Scientist: The target is a bacterial acetyltransferase (GNAT) domain-containing protein: MKLWIQYLFDTLGLVRVGYTTWSGNYRMIRIGEKLGMTMEGRLRKVRYWKEIYYDSIRMGILREEWNDINK

The starting design is an 85-residue minibinder: SIIETDDVVIVVHLPPAGGIAIIITPKSPSNREKAEKTAREYEKLAVKYIKRKFGVDDDDDIFVMREYDENKGRFVVAATLADFN

A model of the two together, with the target as the first chain:
């Protein structure tokens, strides 16, 4: 994942990188946390699966945050 | 590759590391809504491409984003297989 994020920042000149997942996908949330990402949003109870309502989760990191972590 | 319609320009990047990045640029400010619709469509196609390329069935394994870059006036769609290792 680090090489992919670095490619997006370096090649596409993005000021931020992020992704959307759901509150039951704890593996994907964990990846964002290990990459130093921030939870930028939570839309509560927008996904219904196996009789439980889950949230939509937005994870993101700014270019300056990424550069500080990956010097 | 480059795909041009009446309303948007689409540039597809296939980086050697195995993801996909798709740039959708409206040809004028009035085309931003159409460019957004196109970006939503390409987001779905990007996920399908990654699933086929890596032989996965579950969208939960796909790292996908769709962003609007205000500085450059364009949508960016990017996807890759999530690395859980």
């Amino acid at each position: 994942m680090k090489l992919w994020i670095q490619y997006l920042f370096d090649t596409l000149g993005l000021v931020r990188v992020g992704y959307t997942t759901w509150s039951g996908n704890y593996r994907m949330i964990r990846i964002g946390e290990k990459l130093g990402m921030t939870m930028e949003g939570r839309l509560r109870k927008v996904r219904y699966w196996k009789e439980i309502y889950y949230d939509s989760i937005r994870m993101g990191i700014l270019r300056e945050e990424w550069n500080d972590i990956n010097k | 590759s480059i795909i041009e319609t009446d309303d948007v320009v689409i540039v597809v990047h296939l980086p050697p590391a195995g993801g996909i990045a798709i740039i959708i640029t409206p040809k004028s400010p009035s085309n931003r809504e159409k460019a957004e619709k196109t970006a939503r469509e390409y987001e779905k196609l990007a996920v399908k491409y990654i699933k086929r390329k890596f032989g996965v069935d579950d969208d939960d394994d796909i790292f996908v984003m769709r962003e609007y870059d205000e500085n450059k006036g364009r949508f960016v769609v990017a996807a890759t297989l999530a690395d859980f290792n």

Where do they meet?

Colleague: Binder strands and loops cover a hydrophobic target surface that includes helical Trp4, Tyr7, Leu8, Leu12 and Met28, and strand residues Val17 and Tyr19. Target Arg16, Arg27 and Arg58 add positive charge. Every structure and outcome here is computed, not measured.

Scientist: Take lysine in place of Val64 and arginine in place of Val76, on binder strands. Val64 grazes target Tyr19, while Val76 rests on target Leu14.

Colleague: That mutant is a far poorer predicted binder, with no reliable placement on the target. Putting charge against a hydrophobic surface may be the cost.

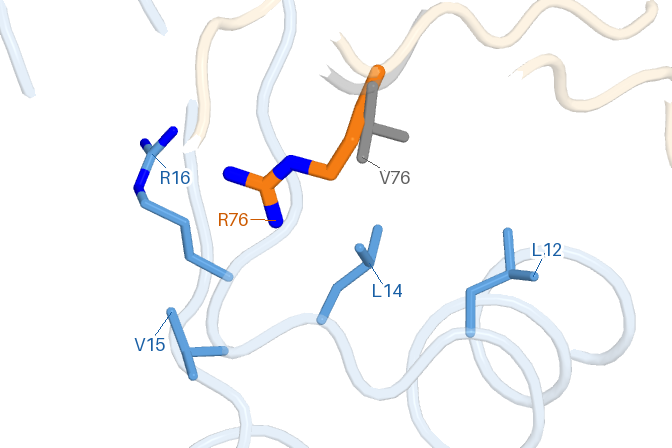
Arginine in place of Val76 near target Leu12 and Leu14, with the old side chain gray, the new orange and target residues blue. Here and below, any dashes link polar atoms that lie close in one sampled model; a bond that most other predictions lack is treated as absent in the text.

Scientist: What about serine for Gly19, phenylalanine for Glu67 and tyrosine for Lys72? They respectively skim target Trp4, form salt bridges with target Arg16 and Arg58, and hydrogen-bond to target Leu12's backbone.

Colleague: A large predicted loss. The model finds no convincing complex, so contacts cannot identify the cause.

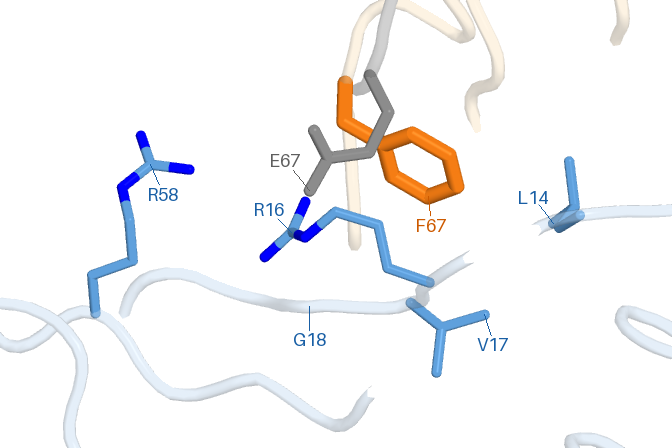
Phenylalanine in place of Glu67, near target Arg16 and Arg58.

Scientist: And asparagine for loop residue Gly19, with alanine for Thr80, which lies against target Met1 and Trp4?

Colleague: The calculation disfavors it. Both new residues meet target Trp4, but position 80 loses target Met1. The loop may need glycine's flexibility, though neither mutation is isolated.

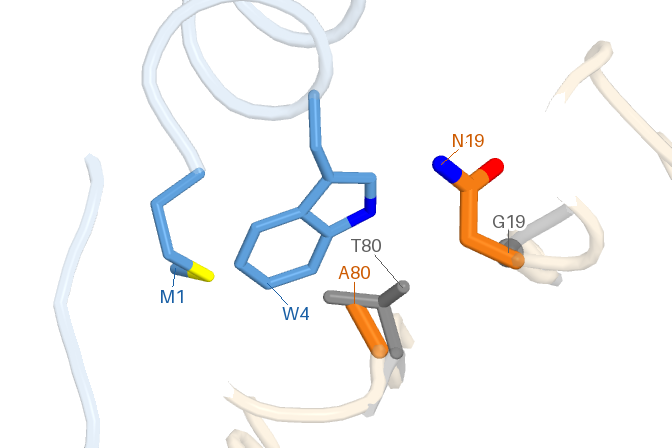
Alanine for Thr80 and asparagine for Gly19, with target Met1 and Trp4.

Scientist: Binder Pro15 sits in a loop against target Trp4 and Tyr7. Suppose it becomes valine, with glutamine for Lys72?

Colleague: Predicted binding is about unchanged, so the starting design stays. Val15 keeps both aromatic contacts, while Gln72 loses the backbone hydrogen bond, suggesting that bond is dispensable.

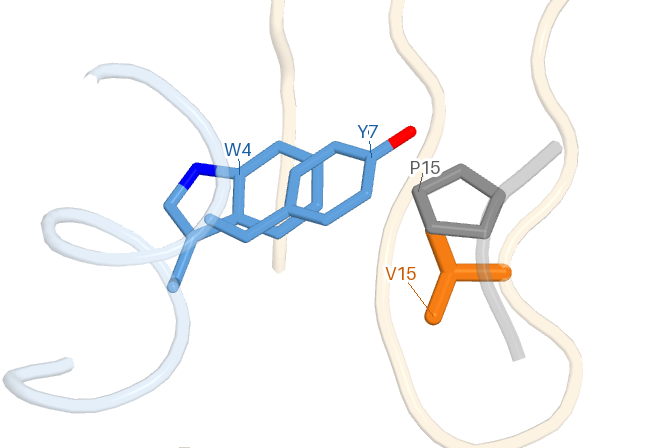
Valine in place of Pro15, beside target Trp4 and Tyr7.

Scientist: In the binder's loops, Asp60 hydrogen-bonds to target Trp22 and Asn25, and Asp83 brushes target Met1 and Ile31. What of threonine and arginine, respectively?

Colleague: That is expected to be a weaker binder. Thr60 loses those bonds, and Arg83 approaches the likewise positive target Arg27. Either could hurt.

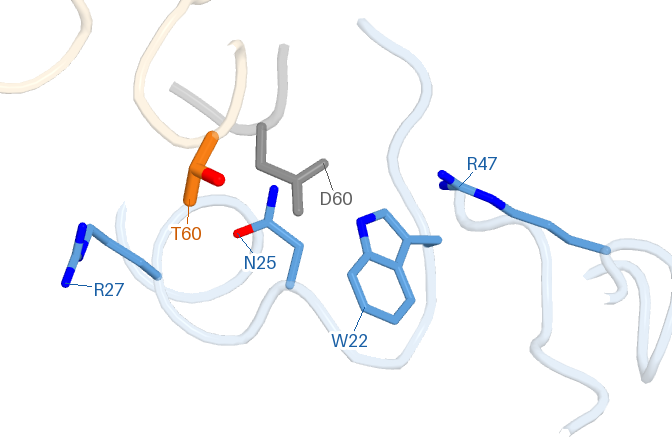
Threonine in place of Asp60, near target Trp22 and Asn25.

Scientist: On the strands, how about methionine for Phe63, which touches target Met1 and Tyr19, and isoleucine for Val76, on target Leu14?

Colleague: A better predicted binder, and now the working design. Met63 keeps its partners and adds target Met28, while Ile76 only grazes target Leu12 and Leu14. Flexible methionine may fit better, but the credit belongs to the pair.

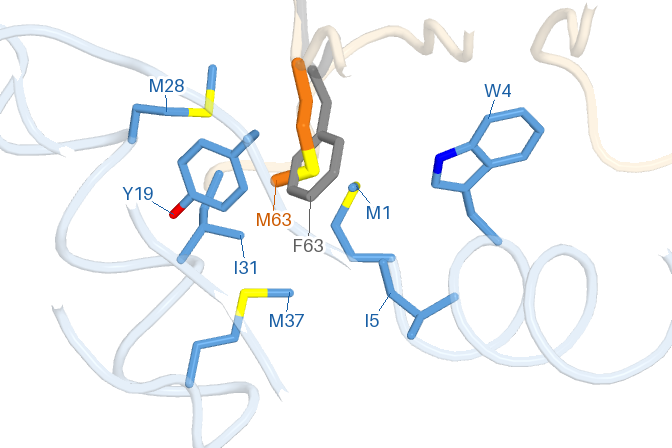
Methionine in place of Phe63, among target Met1, Tyr19 and Met28.

Scientist: What about glutamate for Asp60, beside target Trp22, and leucine for Arg74, which hydrogen-bonds to target Leu12's backbone?

Colleague: It is less likely to bind, by the model. Glu60 still touches target Trp22 but loses that hydrogen bond, and Leu74 makes no lasting contact. Aspartate's shorter reach may suit this spot.

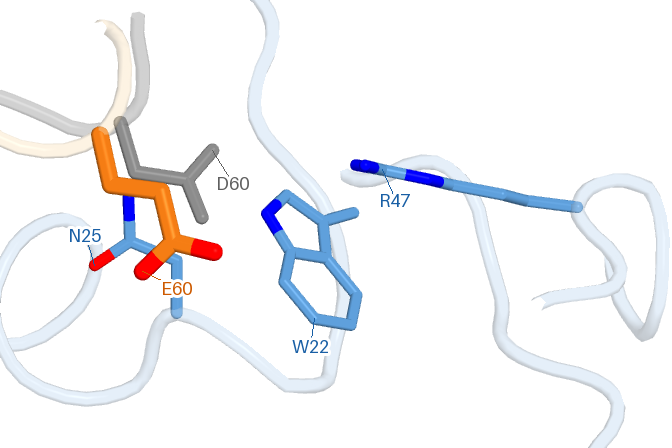
Glutamate in place of Asp60, near target Trp22 and Asn25.

Scientist: And glutamate for Pro15, on the target's aromatic rings, with glycine for Asp61, a loop residue salt-bridged to target Arg27?

Colleague: The calculation strongly disfavors it. Glu15 keeps the aromatic contacts, but the salt bridge disappears. That loss, or partly burying a charge, could explain it.

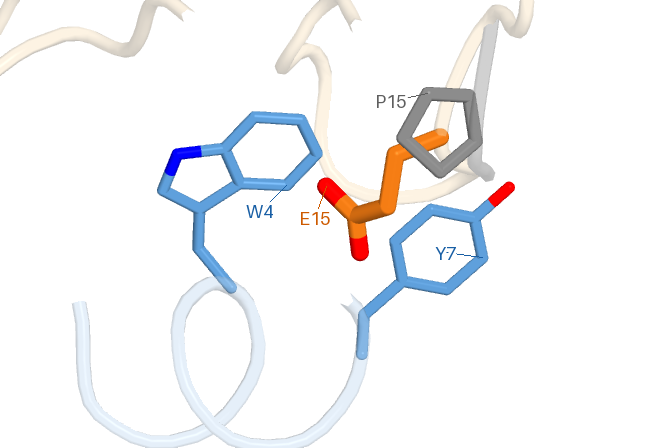
Glutamate in place of Pro15, beside target Trp4 and Tyr7.

Scientist: Consider methionine for Ile20, which skims target Trp4, and isoleucine for Lys72, now just brushing target Leu12 and Gly13.

Colleague: No appreciable predicted change, and neither is kept. Met20 still skims the ring and Ile72 has no steady partner, so both positions seem peripheral.

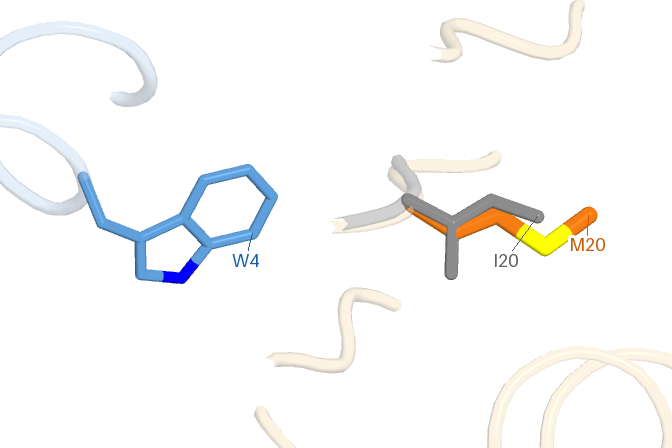
Methionine in place of Ile20, near target Trp4.

Scientist: What if methionine replaces both Pro15 and Ala78, a strand residue against target Trp4 and Leu8?

Colleague: A much weaker binder is expected. Both keep their partners, but binder Ile23 loses target Leu12 and binder Met65 loses target Val17. Extra bulk may displace the sheet.

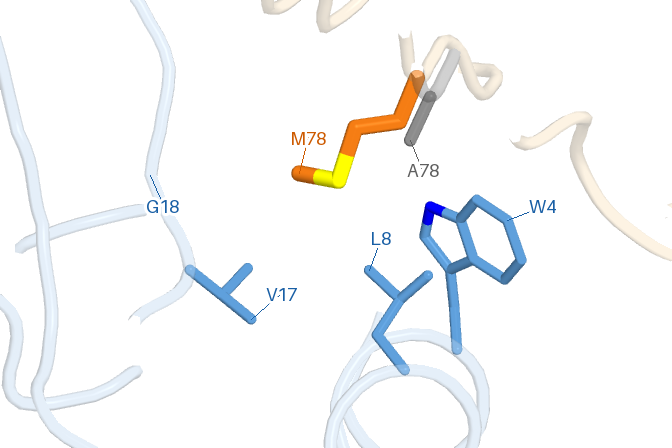
Methionine in place of Ala78, beside target Trp4 and Leu8.

Scientist: Take isoleucine for Met65, glutamine for Glu67 and serine for Phe84. On the target, the methionine touches Val17 and Gly18, the glutamate pairs with Arg16 and Arg58, and the phenylalanine covers Arg27, Met28 and Ile31.

Colleague: A predicted gain, and all three enter the working design. Ile65 meets target Trp4 and Val17, Gln67 hydrogen-bonds to the backbone of target Arg16 and Gly18, and Ser84 makes only light contact. Glutamine's amide can both donate and accept hydrogen bonds, perhaps suiting that strand better than salt bridges, though its contribution isn't isolated.

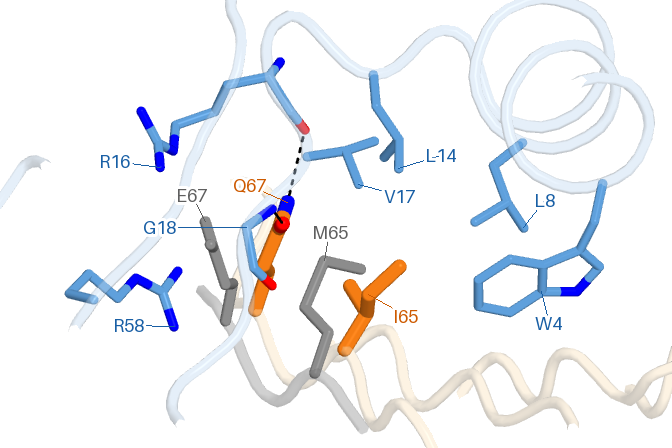
Glutamine for Glu67 and isoleucine for Met65, with target Trp4, Arg16, Val17 and Gly18.

Scientist: How about glutamate for Asp61, target Arg27's partner, and valine for Ala78, against target Trp4 and Leu8?

Colleague: A large predicted loss. Glu61 loses the salt bridge despite keeping the charge, while Val78 retains its contacts. The bridge may need precise geometry, and position 78 may have little room.

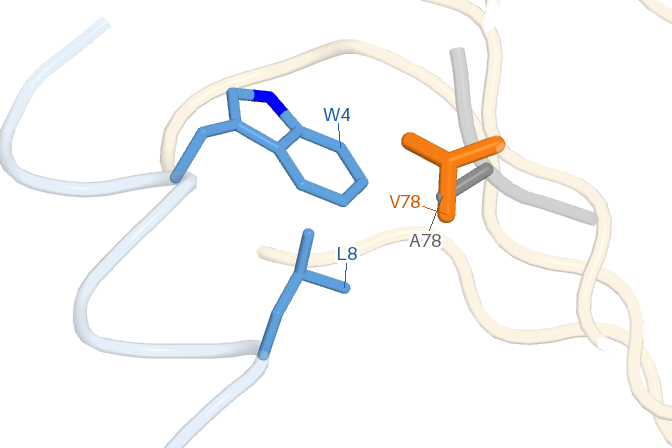
Valine in place of Ala78, beside target Trp4 and Leu8.

Scientist: And valine for Thr5, aspartate for Val11 and asparagine for Gly19? Only the glycine reaches the target, grazing its Trp4.

Colleague: A poorer predicted binder. Asn19 presses on target Trp4, but nearby binder His13, Pro16 and Ala17 lose contacts. The loop may shift, or aspartate may unsettle its strand.

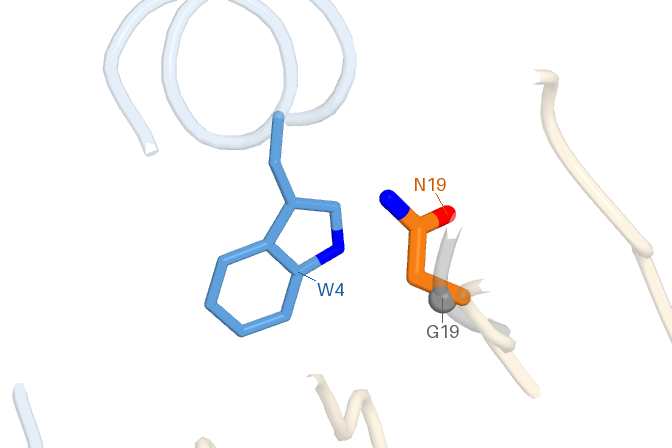
Asparagine in place of Gly19, near target Trp4.

Scientist: What of leucine for Ala21, a strand residue just reaching target Leu8 and Leu12, with alanine for Thr80, on target Met1 and Trp4?

Colleague: The calculation favors it, and both are carried forward. Leu21 lies against target Tyr7 and Leu12, plausibly filling hydrophobic space, and Ala80 keeps target Trp4. Ala80 also appears in a disfavored mutant, so its own effect is unclear.

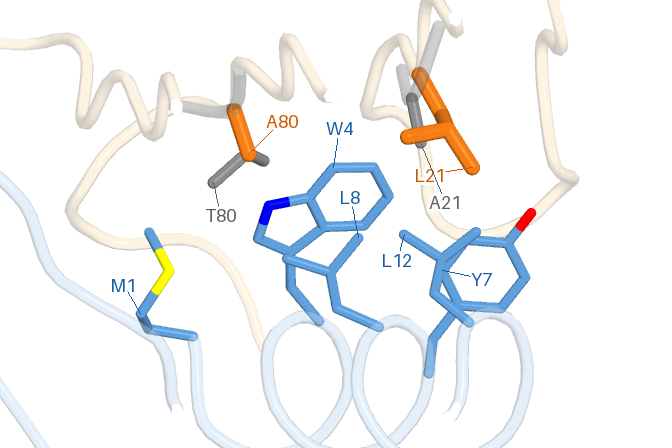
Leucine for Ala21 and alanine for Thr80, with target Trp4, Tyr7 and Leu12.

Scientist: Suppose valine replaces strand residue Glu4 and histidine replaces helical Phe54, neither in steady contact with the target?

Colleague: The prediction is essentially level, so the working design stands. Neither new residue engages the target, which probably explains it.

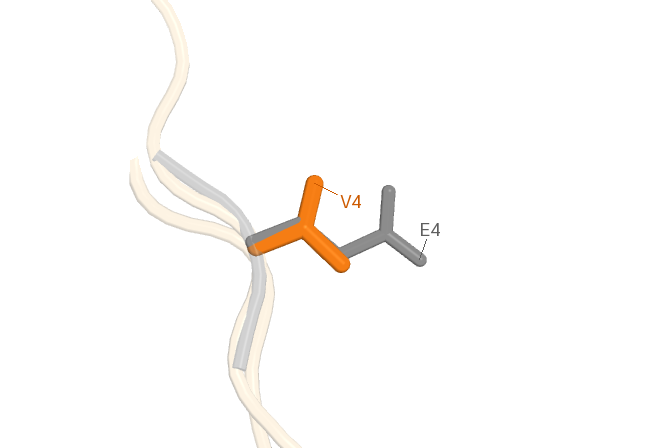
Valine in place of Glu4, with no target residue close enough to draw.

Scientist: What about valine for Met63, leucine for Val64 and tyrosine for Ala82? Met63 contacts target Met1, Tyr19 and Met28, Val64 skims the target strand, and Ala82 rests on target Met28.

Colleague: It is expected to bind more weakly. Val63 and Leu64 keep the same partners, while Tyr82 adds target Ile31 and a hydrogen bond to target Arg27. The contacts don't explain the loss.

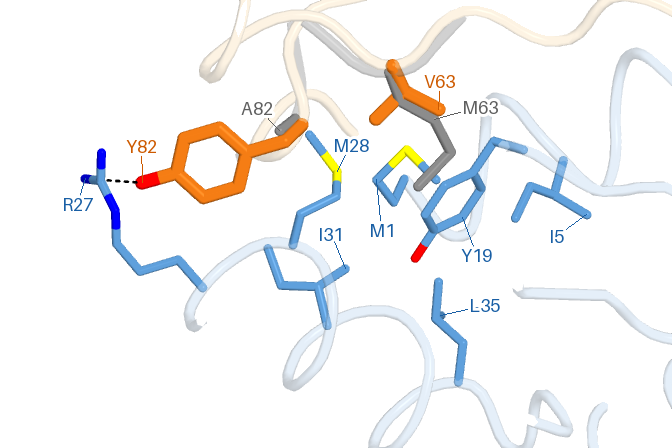
Valine for Met63 and tyrosine for Ala82, with target Tyr19, Arg27 and Met28.

Scientist: And methionine for Ile23, valine for Gln67 and leucine for Asn85? Ile23 now grazes target Leu12, while the others hydrogen-bond to target backbone.

Colleague: A predicted loss. Met23 still grazes its partner and Leu85 still bonds through its backbone, but Val67 trades its hydrogen bonds for contact with target Leu14, plausibly the main cost.

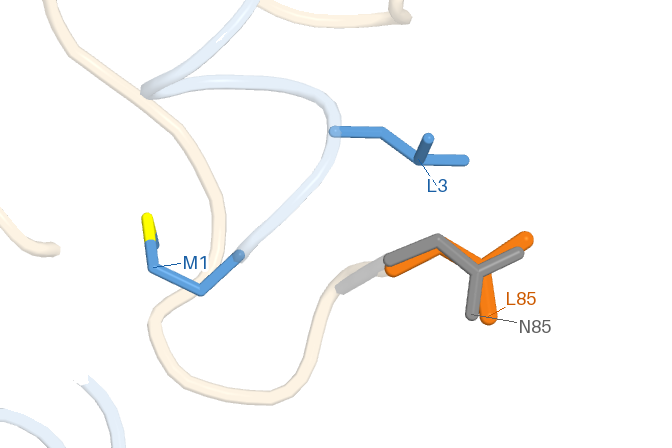
Leucine in place of Asn85, beside target Met1 and Leu3.

Scientist: Which design is best overall?

Colleague: The one carrying Leu21, Met63, Ile65, Gln67, Ile76, Ala80 and Ser84: SIIETDDVVIVVHLPPAGGILIIITPKSPSNREKAEKTAREYEKLAVKYIKRKFGVDDDDDIMVIRQYDENKGRFIVAAALADSN

It is a far better predicted binder than the starting design, with a confidently modelled interface.

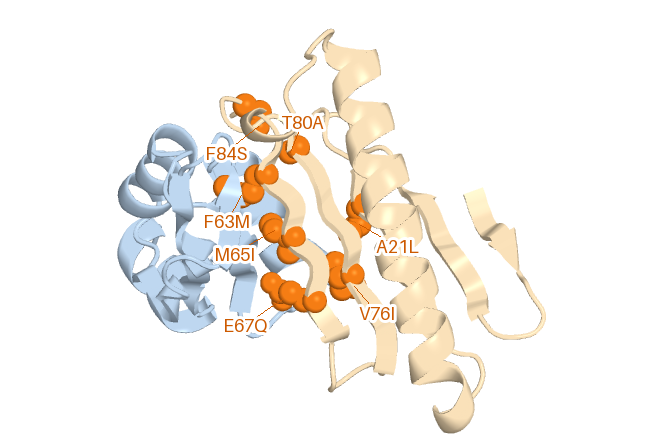
The final complex, target pale blue and binder pale orange, with side chains that differ from the start as orange spheres.

Scientist: So what does this target want?

Colleague: The predictions favor nonpolar binder side chains across its hydrophobic face: Pro15 by the aromatic rings, Leu21 and Ile76 on target Leu12, Met63 by target Tyr19 and Met28, and Ile65 on target Val17, with small alanines at 78, 80 and 82. They also favor precise polar partners: Asp60 for target Trp22 and Asn25, Asp61 for target Arg27, and Gln67 for the target's strand backbone. Binder Ser84 and Asn85 hold the target's N-terminal segment through backbone hydrogen bonds.

Because the mutations come in groups, individual rules remain inferences. Still, the predictions argue against charge at binder positions 15, 64 and 76, extra bulk at 19, 78 and 82, and replacing Asp60 or Asp61, even with glutamate.